A minibinder against Acinetobacter ABC-three component system middle component 4

The starting design is an 84-residue helical minibinder that lays its second helix across the target, ABC-three component system middle component 4 from Acinetobacter. All structures and binding effects here are model predictions, and experiments might show otherwise.

Target sequence: MSNLPFIQPKRDIYLNLGILLIIINRLAVTSNGKRNLSFERLQCFYFLVNNPLILNKVVSLAERKEINIKNSYFYKVESVSLDVDDLYDKNKLKLLIKIISLYGYLSVEINSDSGFVFYLSDKGSNLVSSLDSDYFNEINQLVEALLFLRSKSISKIVGFIRNAIR

Starting design: MKELEERYNKVYEKLAKLIEESKGLDDLRIKITASELQYLLKRVDRYIRAGDEEGAEKILKRAEKLIDSFEILVKEKKAEKAKQ

The predicted pose of the binder on its target:
């Protein structure tokens, strides 16, 4: 029964595409509507959504309500590192961004304050609205917990993460 | 437990057929939904092997609901391609 060909690790990439789409959909702009989602910000948010225990520590350090994390997916606690960049798979995130861009779901603009910033095209927004399964509802709750970070500087976000993994 | 294994196999076989039928559509929603189903079935299999009948059934119910939605999605996208 186990080891059937269509259950392969490579197909897990599409779950991560769904996660990335939800992150971009919810975190592309500040509370004032200014587009600010740079690659570096996206790295932090993607890391946190994929590491809910660390996410809860970040939320707790910011004196906010923690998320009730269900035991429905594997949670990893990365080894402690002072360099947040070492905790991310930058190549995988770049691949995911390339894929959603090739499908026409991603828009990019140059922002004088933030450089290259990402947001969803109309097609991408429509796709995200269709991701309404229980799994993606759980992901959306994790992203909701991160909304307070959308206007904070990248330095502050990185600081929260470093303190949470310490 | 025998009933859960039969239900698991039914969803698994339907998923395999729908994935094959969706070849050539190149649709990201289909790919994402298929991956979600594969993940759920992998979790069901693990719970069955661990003897956790309640955990297996809880996730299997989610998979049974999602496979029905996936079938509709695949048929809808096939119909859209046929009109192009």
């Amino acid at each position: 029964m186990s080891n059937l060909p269509f259950i392969q690790p490579k197909r897990d990439i599409y779950l991560n595409l769904g996660i990335l789409l939800i992150i971009i959909n919810r975190l592309a702009v500040t509370s004032n509507g200014k587009r600010n989602l740079s690659f570096e910000r996206l790295q932090c948010f993607y890391f946190l959504v994929n590491n809910p225990l660390i996410l809860n520590k970040v939320v707790s350090l910011a004196e906010r309500k923690e998320i009730n994390i269900k035991n429905s997916y594997f949670y990893k606690v990365e080894s402690v590192s002072l360099d947040v960049d070492d905790l991310y798979d930058k190549n995988k995130l770049k691949l995911l961004i390339k894929i959603i861009s090739l499908y026409g779901y991603l828009s990019v603009e140059i922002n004088s304050d933030s450089g290259f910033v990402f947001y969803l095209s109309d097609k991408g927004s429509n796709l995200v609205s269709s991701l309404d399964s229980d799994y993606f509802n759980e992901i959306n709750q994790l992203v909701e917990a991160l909304l307070f970070l959308r206007s904070k500087s990248i330095s502050k976000i990185v600081g929260f993460i470093r303190n949470a993994i310490r | 437990m025998k009933e859960l294994e039969e239900r698991y196999n039914k969803v698994y076989e339907k998923l395999a057929k729908l994935i094959e039928e969706s070849k050539g559509l190149d649709d990201l929603r289909i790919k994402i939904t298929a991956s979600e189903l594969q993940y759920l079935l992998k979790r069901v299999d693990r719970y069955i092997r661990a003897g956790d009948e309640e955990g297996a059934e809880k996730i299997l119910k989610r998979a049974e609901k999602l496979i029905d939605s996936f079938e509709i999605l695949v048929k809808e996208k096939k119909a859209e391609k046929a009109k192009q």

Along helix 2, binder Leu28 sits among target Tyr14, Tyr103, Tyr105 and Leu127, while binder Ile32, Ser35, Glu36 and Tyr39 cover target Tyr14, Leu15, Tyr135 and Phe136. Helix 1 meets the target's N-terminal loop, and helix 3 reaches target Asp134 and Glu138. Each mutant is built on the best design so far, the template.

Mutant 1 is p.Arg43Lys/p.Gly55Arg/p.Lys58Phe/p.Arg62Lys. Beforehand, Arg43 hydrogen-bonds to the backbone of target Ser72, Arg62 forms salt bridges with target Asp134 and Glu138, and the other two make no lasting contact. The mutant is predicted to perform better than the start and becomes the template. Lys43 lies against target Tyr75, Phe58 meets target Tyr73, Lys62 keeps only the Asp134 bridge, and Arg55 stays free. The new aromatic pairing plausibly helps, though the four effects cannot be separated.

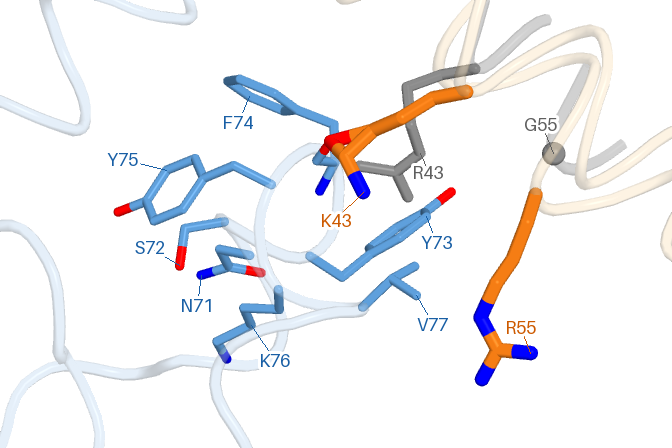
p.Arg43Lys/p.Gly55Arg beside target Asn71 to Val77, with old side chains gray, new ones orange and target residues blue. These views use one predicted model apiece and draw its polar contacts as dashes; the text goes by what most predictions agree on, which may be fewer bonds.

Mutant 2 is p.Arg29Thr/p.Lys43Tyr. Arg29 rests on target Leu127 and hydrogen-bonds to target Ser130, and Lys43 touches target Tyr75. With these mutations in the sequence, predicted affinity is lower. Thr29 only grazes those partners, and Tyr43 moves to target Val77. Threonine may be too short, or the ring may fit poorly along the target loop.

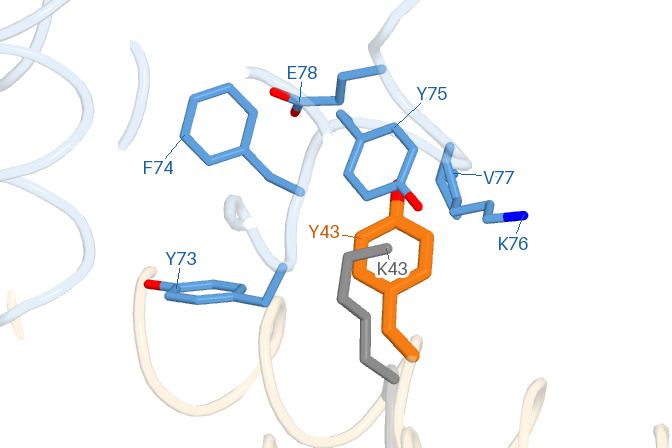
p.Lys43Tyr beside target Tyr73 to Glu78.

Mutant 3, p.Arg29Lys/p.Leu41Ile, again replaces the arginine on target Leu127 and Ser130, along with a leucine that has no regular target partner. Once the pair is introduced, the modelled interaction persists about unaltered, and the template stays. Lys29 reaches both target residues without the hydrogen bond, which suggests that this bond is dispensable.

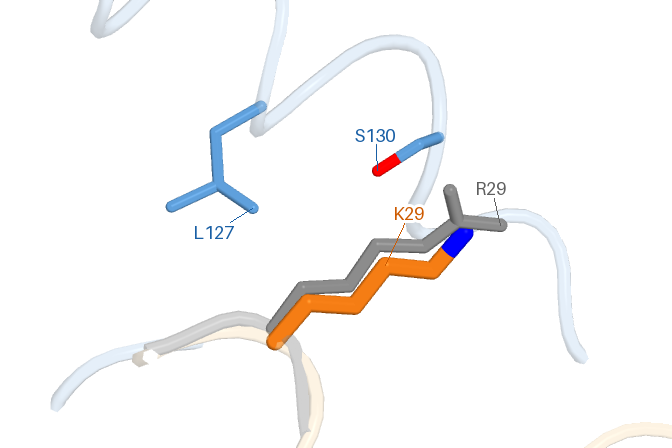
p.Arg29Lys with target Leu127 and Ser130.

Mutant 4 is p.Glu36Pro/p.Lys43Phe. Glu36 hydrogen-bonds to target Ser133 and leans on target Tyr135 and Phe136, while Lys43 touches target Tyr75. Following these mutations, computed binding is reduced. Pro36 keeps the aromatic neighbours and adds target Leu15 but loses the hydrogen bond, and Phe43 meets target Tyr73, Lys76 and Val77. The binder shifts, taking its Leu28 off target Leu127 and its Tyr39 off target Tyr135. Proline lacks a backbone amide hydrogen and may distort helix 2.

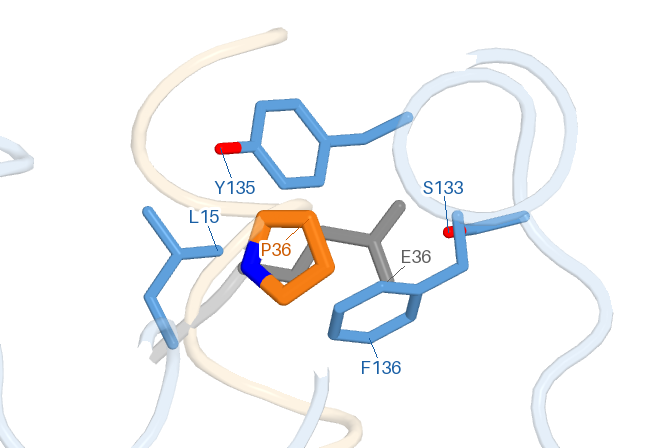
p.Glu36Pro with target Leu15, Ser133, Tyr135 and Phe136.

Mutant 5 is p.Asp26Lys/p.Arg29Leu/p.Glu36Pro/p.Arg55Thr. The first three old residues hydrogen-bond to target Tyr103, Ser130 and Ser133 respectively, and Arg55 is free. Against the target, it is predicted to perform far worse than the template. Leu29 and Pro36 still touch the target, while Lys26 and Thr55 make no lasting contact. Those hydrogen bonds are gone and the binder moves, so lost polar anchoring may compound the cost of proline.

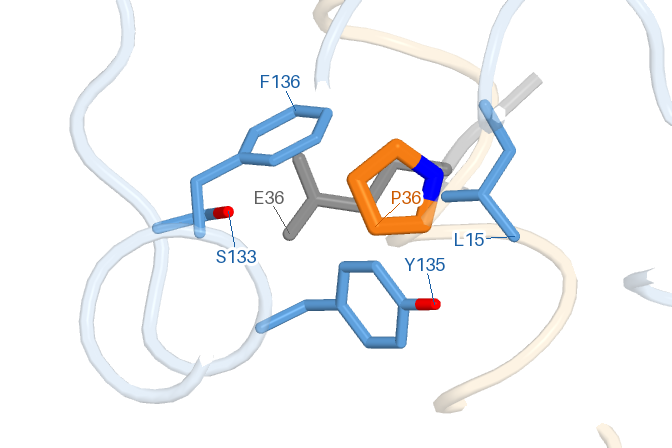
p.Glu36Pro among target Leu15, Ser133, Tyr135 and Phe136.

Mutant 6 is p.Asp26Gln/p.Lys31Tyr. Asp26 hydrogen-bonds to target Tyr103, and Lys31 lies along target Tyr14. With both mutations in place, affinity is expected to be lower. Gln26 only brushes Tyr103, and Tyr31 stays on Tyr14. The likely reading is that the added ring does not repay the lost hydrogen bond.

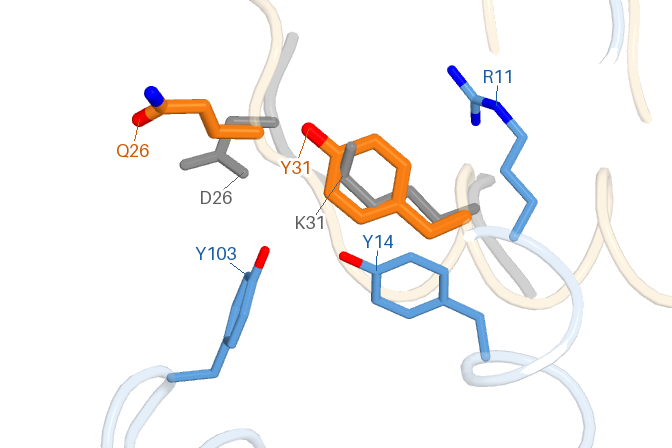
p.Asp26Gln/p.Lys31Tyr with target Arg11, Tyr14 and Tyr103.

Mutant 7 is p.Arg29Gln/p.Lys31Phe/p.Lys43Arg/p.Phe58Lys. Arg29 touches target Leu127 and Ser130, and the others touch target Tyr14, Tyr75 and Tyr73 respectively. Once these are introduced, the modelled interaction weakens sharply. Gln29 and Phe31 keep their partners, Arg43 turns to target Phe74, and Lys58 lets go. As the binder shifts, its Ile59 also leaves target Tyr73, so uncovering that ring may explain part of the loss.

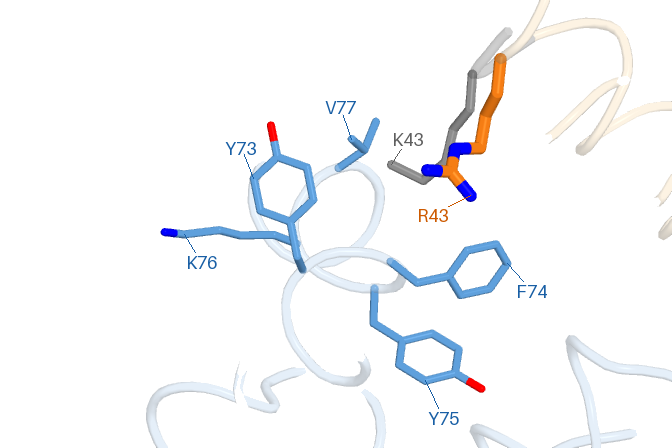
p.Lys43Arg beside target Tyr73 to Val77.

Mutant 8 is p.Arg29Lys/p.Lys31Ile/p.Ser35Ile/p.Glu36Asp. In the template, Arg29, Ser35 and Glu36 hydrogen-bond to target Ser130, Asp12 and Ser133 respectively, and Lys31 and Ser35 touch target Tyr14. Following these mutations, predicted binding is greatly reduced. The binder cannot be placed reliably, so there are no new contacts to interpret. Two β-branched residues and an aspartate may suit this helix poorly.

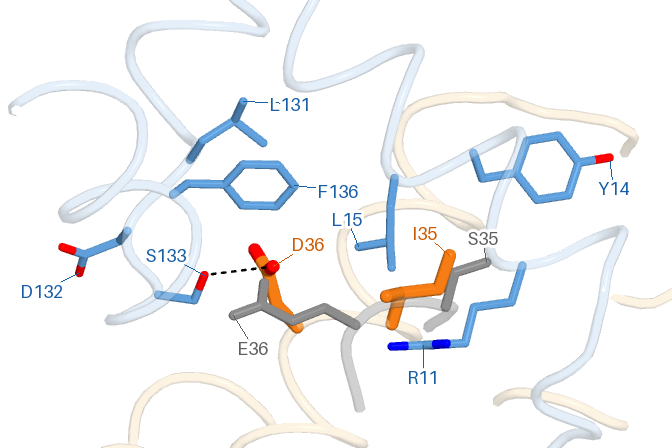
p.Ser35Ile/p.Glu36Asp with target residues including Tyr14, Leu15, Ser133 and Phe136.

Mutant 9 is p.Leu28Met/p.Lys31Met. Leu28 sits among target Tyr14, Tyr103, Tyr105 and Leu127, and Lys31 flanks that same Tyr14. The mutant is predicted to perform better than the template and replaces it. Met28 keeps all those partners and adds target Leu17, while Met31 stays on Tyr14. Elsewhere, binder Lys62 gains target Tyr73, while binder Arg29 and Ile32 lose target Leu127 and Gly18 respectively. Flexible, unbranched methionine probably reaches deeper at 28 and gives the ring an uncharged neighbour at 31, though neither mutation is tested alone.

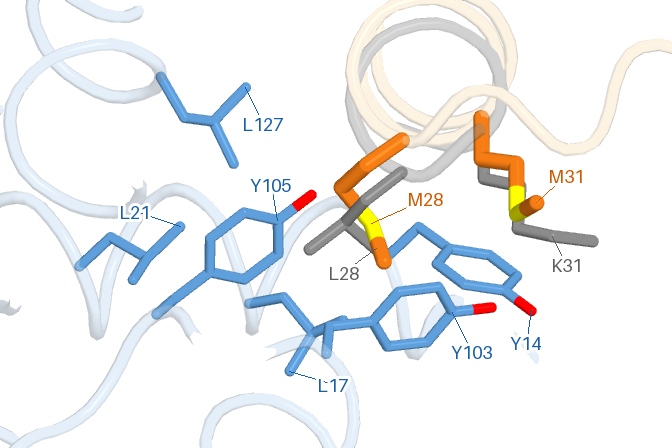
p.Leu28Met/p.Lys31Met with target Tyr14, Leu17, Leu21, Tyr103, Tyr105 and Leu127.

Mutant 10 is p.Ser35Ile/p.Lys42His. Ser35 now nestles against target Tyr14 and Leu15, hydrogen-bonding to the latter's backbone, and Lys42 grazes target Pro9. With these in the sequence, computed affinity is far lower. Ile35 adds target Lys10 and Arg11 but cannot make the hydrogen bond, His42 meets target Leu4, and the binder is displaced. The extra contacts may reflect crowding where a small side chain used to fit.

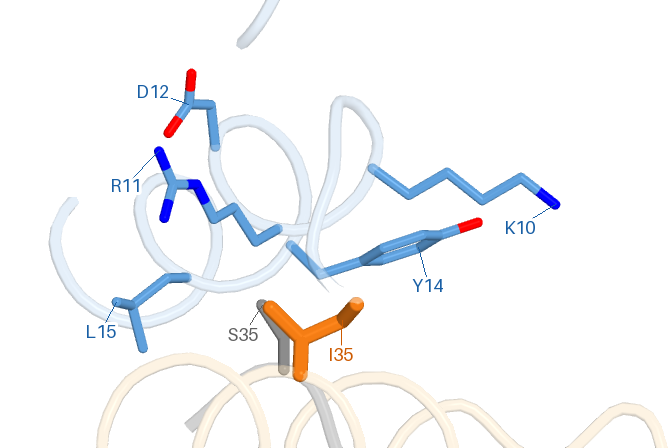
p.Ser35Ile with target Lys10, Arg11, Asp12, Tyr14 and Leu15.

Mutant 11 is p.Leu40Ile/p.Asp45Lys. Leu40 touches target Tyr73, and Asp45 touches target Met1. Once the pair is introduced, the predicted interaction weakens. Ile40 keeps its partner, Lys45 disengages, and binder Lys62 loses its packing against target Asp134, although contacts appear with target Ile7, Asn71 and Ser72. Reversing the charge near the target's positive amino terminus could be unfavourable.

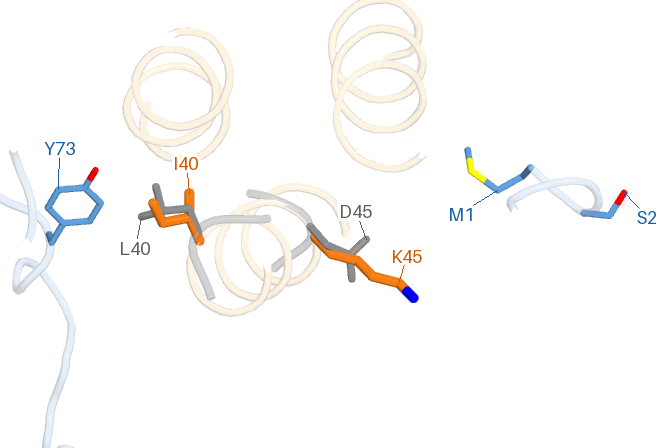
p.Leu40Ile/p.Asp45Lys with target Met1, Ser2 and Tyr73.

Mutant 12 is p.Asn9Leu/p.Glu36Val/p.Arg55His/p.Phe58His. Asn9 skims target Met1, Glu36 hydrogen-bonds to target Ser133, and Arg55 and Phe58 touch target Tyr75 and Ser72 respectively. Following these mutations, modelled binding is reduced. Leu9 finds target Pro5 and His58 bonds to the backbone of target Ser72, but His55 hardly reaches the target. Val36 loses target Ser133 and Leu15, and binder Lys62 loses its bridge to target Asp134. The polar losses probably outweigh the gains.

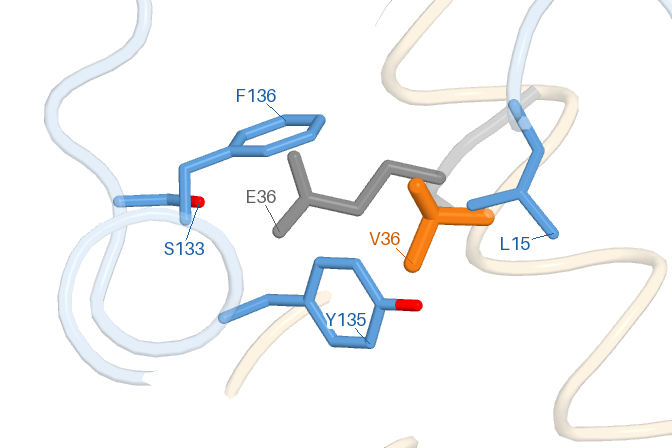
p.Glu36Val with target Leu15, Ser133, Tyr135 and Phe136.

Mutant 13 is p.Met28Val/p.Met31Lys/p.Ile59Leu/p.Lys62Val. Met28 fills the tyrosine-lined pocket, Met31 flanks target Tyr14, Ile59 and Lys62 touch target Tyr73, and Lys62 also pairs with target Asp134. It is predicted to perform far worse than the template. Val28 retains only target Tyr103 and Tyr105, Lys31 stays on Tyr14, and Leu59 and Val62 meet target Phe74 as the binder shifts. An underfilled pocket and the missing salt bridge are both plausible causes.

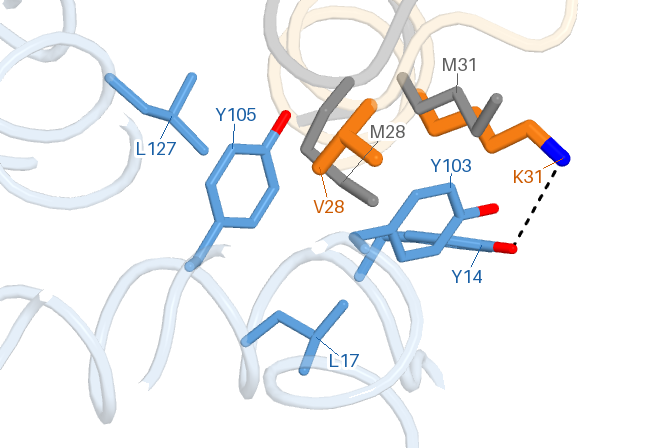
p.Met28Val/p.Met31Lys with target Tyr14, Leu17, Tyr103, Tyr105 and Leu127.

Mutant 14 is p.Tyr8Met/p.Ser35Arg/p.Tyr39Met/p.Ile59Val. Tyr8 covers target Met1 and Leu4, Ser35 bonds to the backbone of target Leu15, Tyr39 spans target Leu15 and Tyr135, and Ile59 touches target Tyr73. With these in place, affinity is expected to be far lower. Met8 disengages, Arg35 bonds to the backbone of target Arg11 instead, Met39 keeps both partners, and Val59 merely brushes target Phe74. Thinner packing on the flanks and bulk at 35 may both contribute.

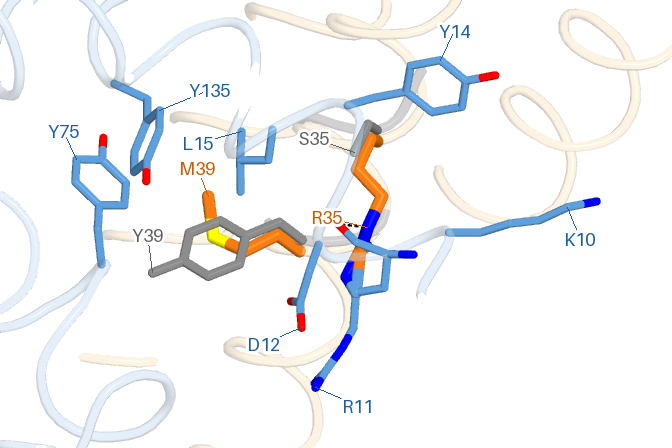
p.Ser35Arg/p.Tyr39Met with target residues including Arg11, Tyr14, Leu15 and Tyr135.

Mutant 15 is p.Met31Leu/p.Glu36Tyr. Met31 lies on target Tyr14, and Glu36 bonds to target Ser133 amid target Leu15, Tyr135 and Phe136. Once these are introduced, the computed interaction weakens greatly. Both new side chains keep the packing partners, but the hydrogen bond disappears, and binder Tyr39, Phe58 and Lys62 lose packing against target Tyr135, Ser72 and Asp134 respectively. Despite some new contacts elsewhere, the ring at 36 may unsettle its surroundings.

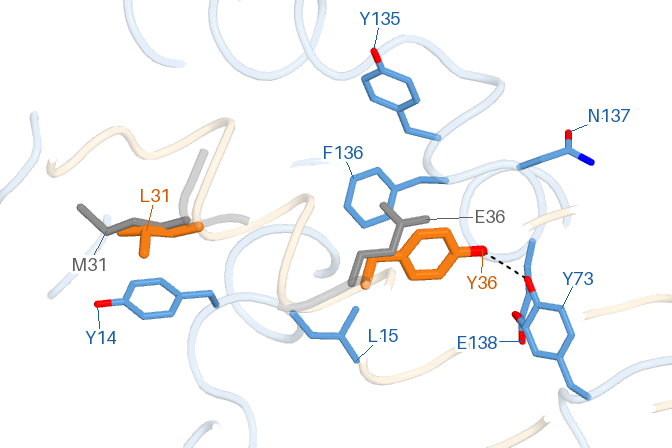
p.Met31Leu/p.Glu36Tyr with target residues including Tyr14, Leu15, Tyr135 and Phe136.

The best design overall is mutant 9, which carries p.Leu28Met/p.Lys31Met/p.Arg43Lys/p.Gly55Arg/p.Lys58Phe/p.Arg62Lys. It is predicted to bind far better than the start, with a confidently modelled interface.

Final design: MKELEERYNKVYEKLAKLIEESKGLDDMRIMITASELQYLLKKVDRYIRAGDEERAEFILKKAEKLIDSFEILVKEKKAEKAKQ

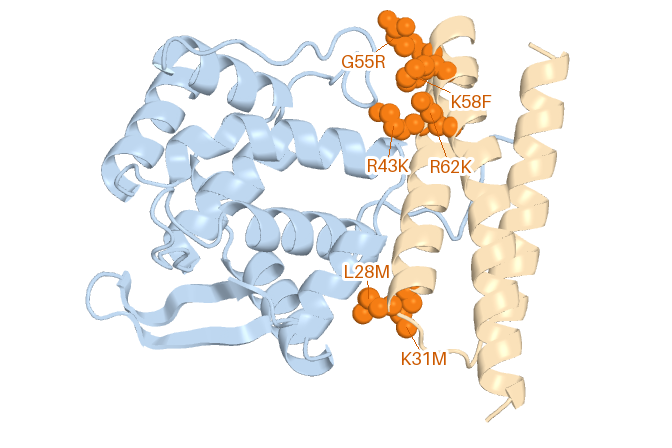
The final complex, with the target pale blue, the binder pale orange and side chains that differ from the start as orange spheres.

The predictions favor a binder helix with long, flexible, nonpolar side chains around target Tyr14: Met28 reaching into the pocket as far as target Leu17, with Met31 and Ile32 alongside. In mid-helix they favor a small polar Ser35, a Glu36 that bonds to target Ser133, and Tyr39 over target Leu15 and Tyr135. On the flanks, they favor surrounding target Ser72 to Tyr75 with nonpolar Leu40, Phe58 and Ile59 and long, basic Lys43 and Arg55, pairing Lys62 with target Asp134, and keeping binder Tyr8 and Asp45 against the target's amino terminus. Binder position 29 appears to accept either arginine or lysine.

The predictions disfavor bulk at binder position 35, a short side chain at 28, and replacing binder Asp26 or Glu36, although every such mutation came with others, so its own cost is inferred. Above all, they favor preserving the seating of helix 2, since new contacts repeatedly fail to compensate when established ones are lost.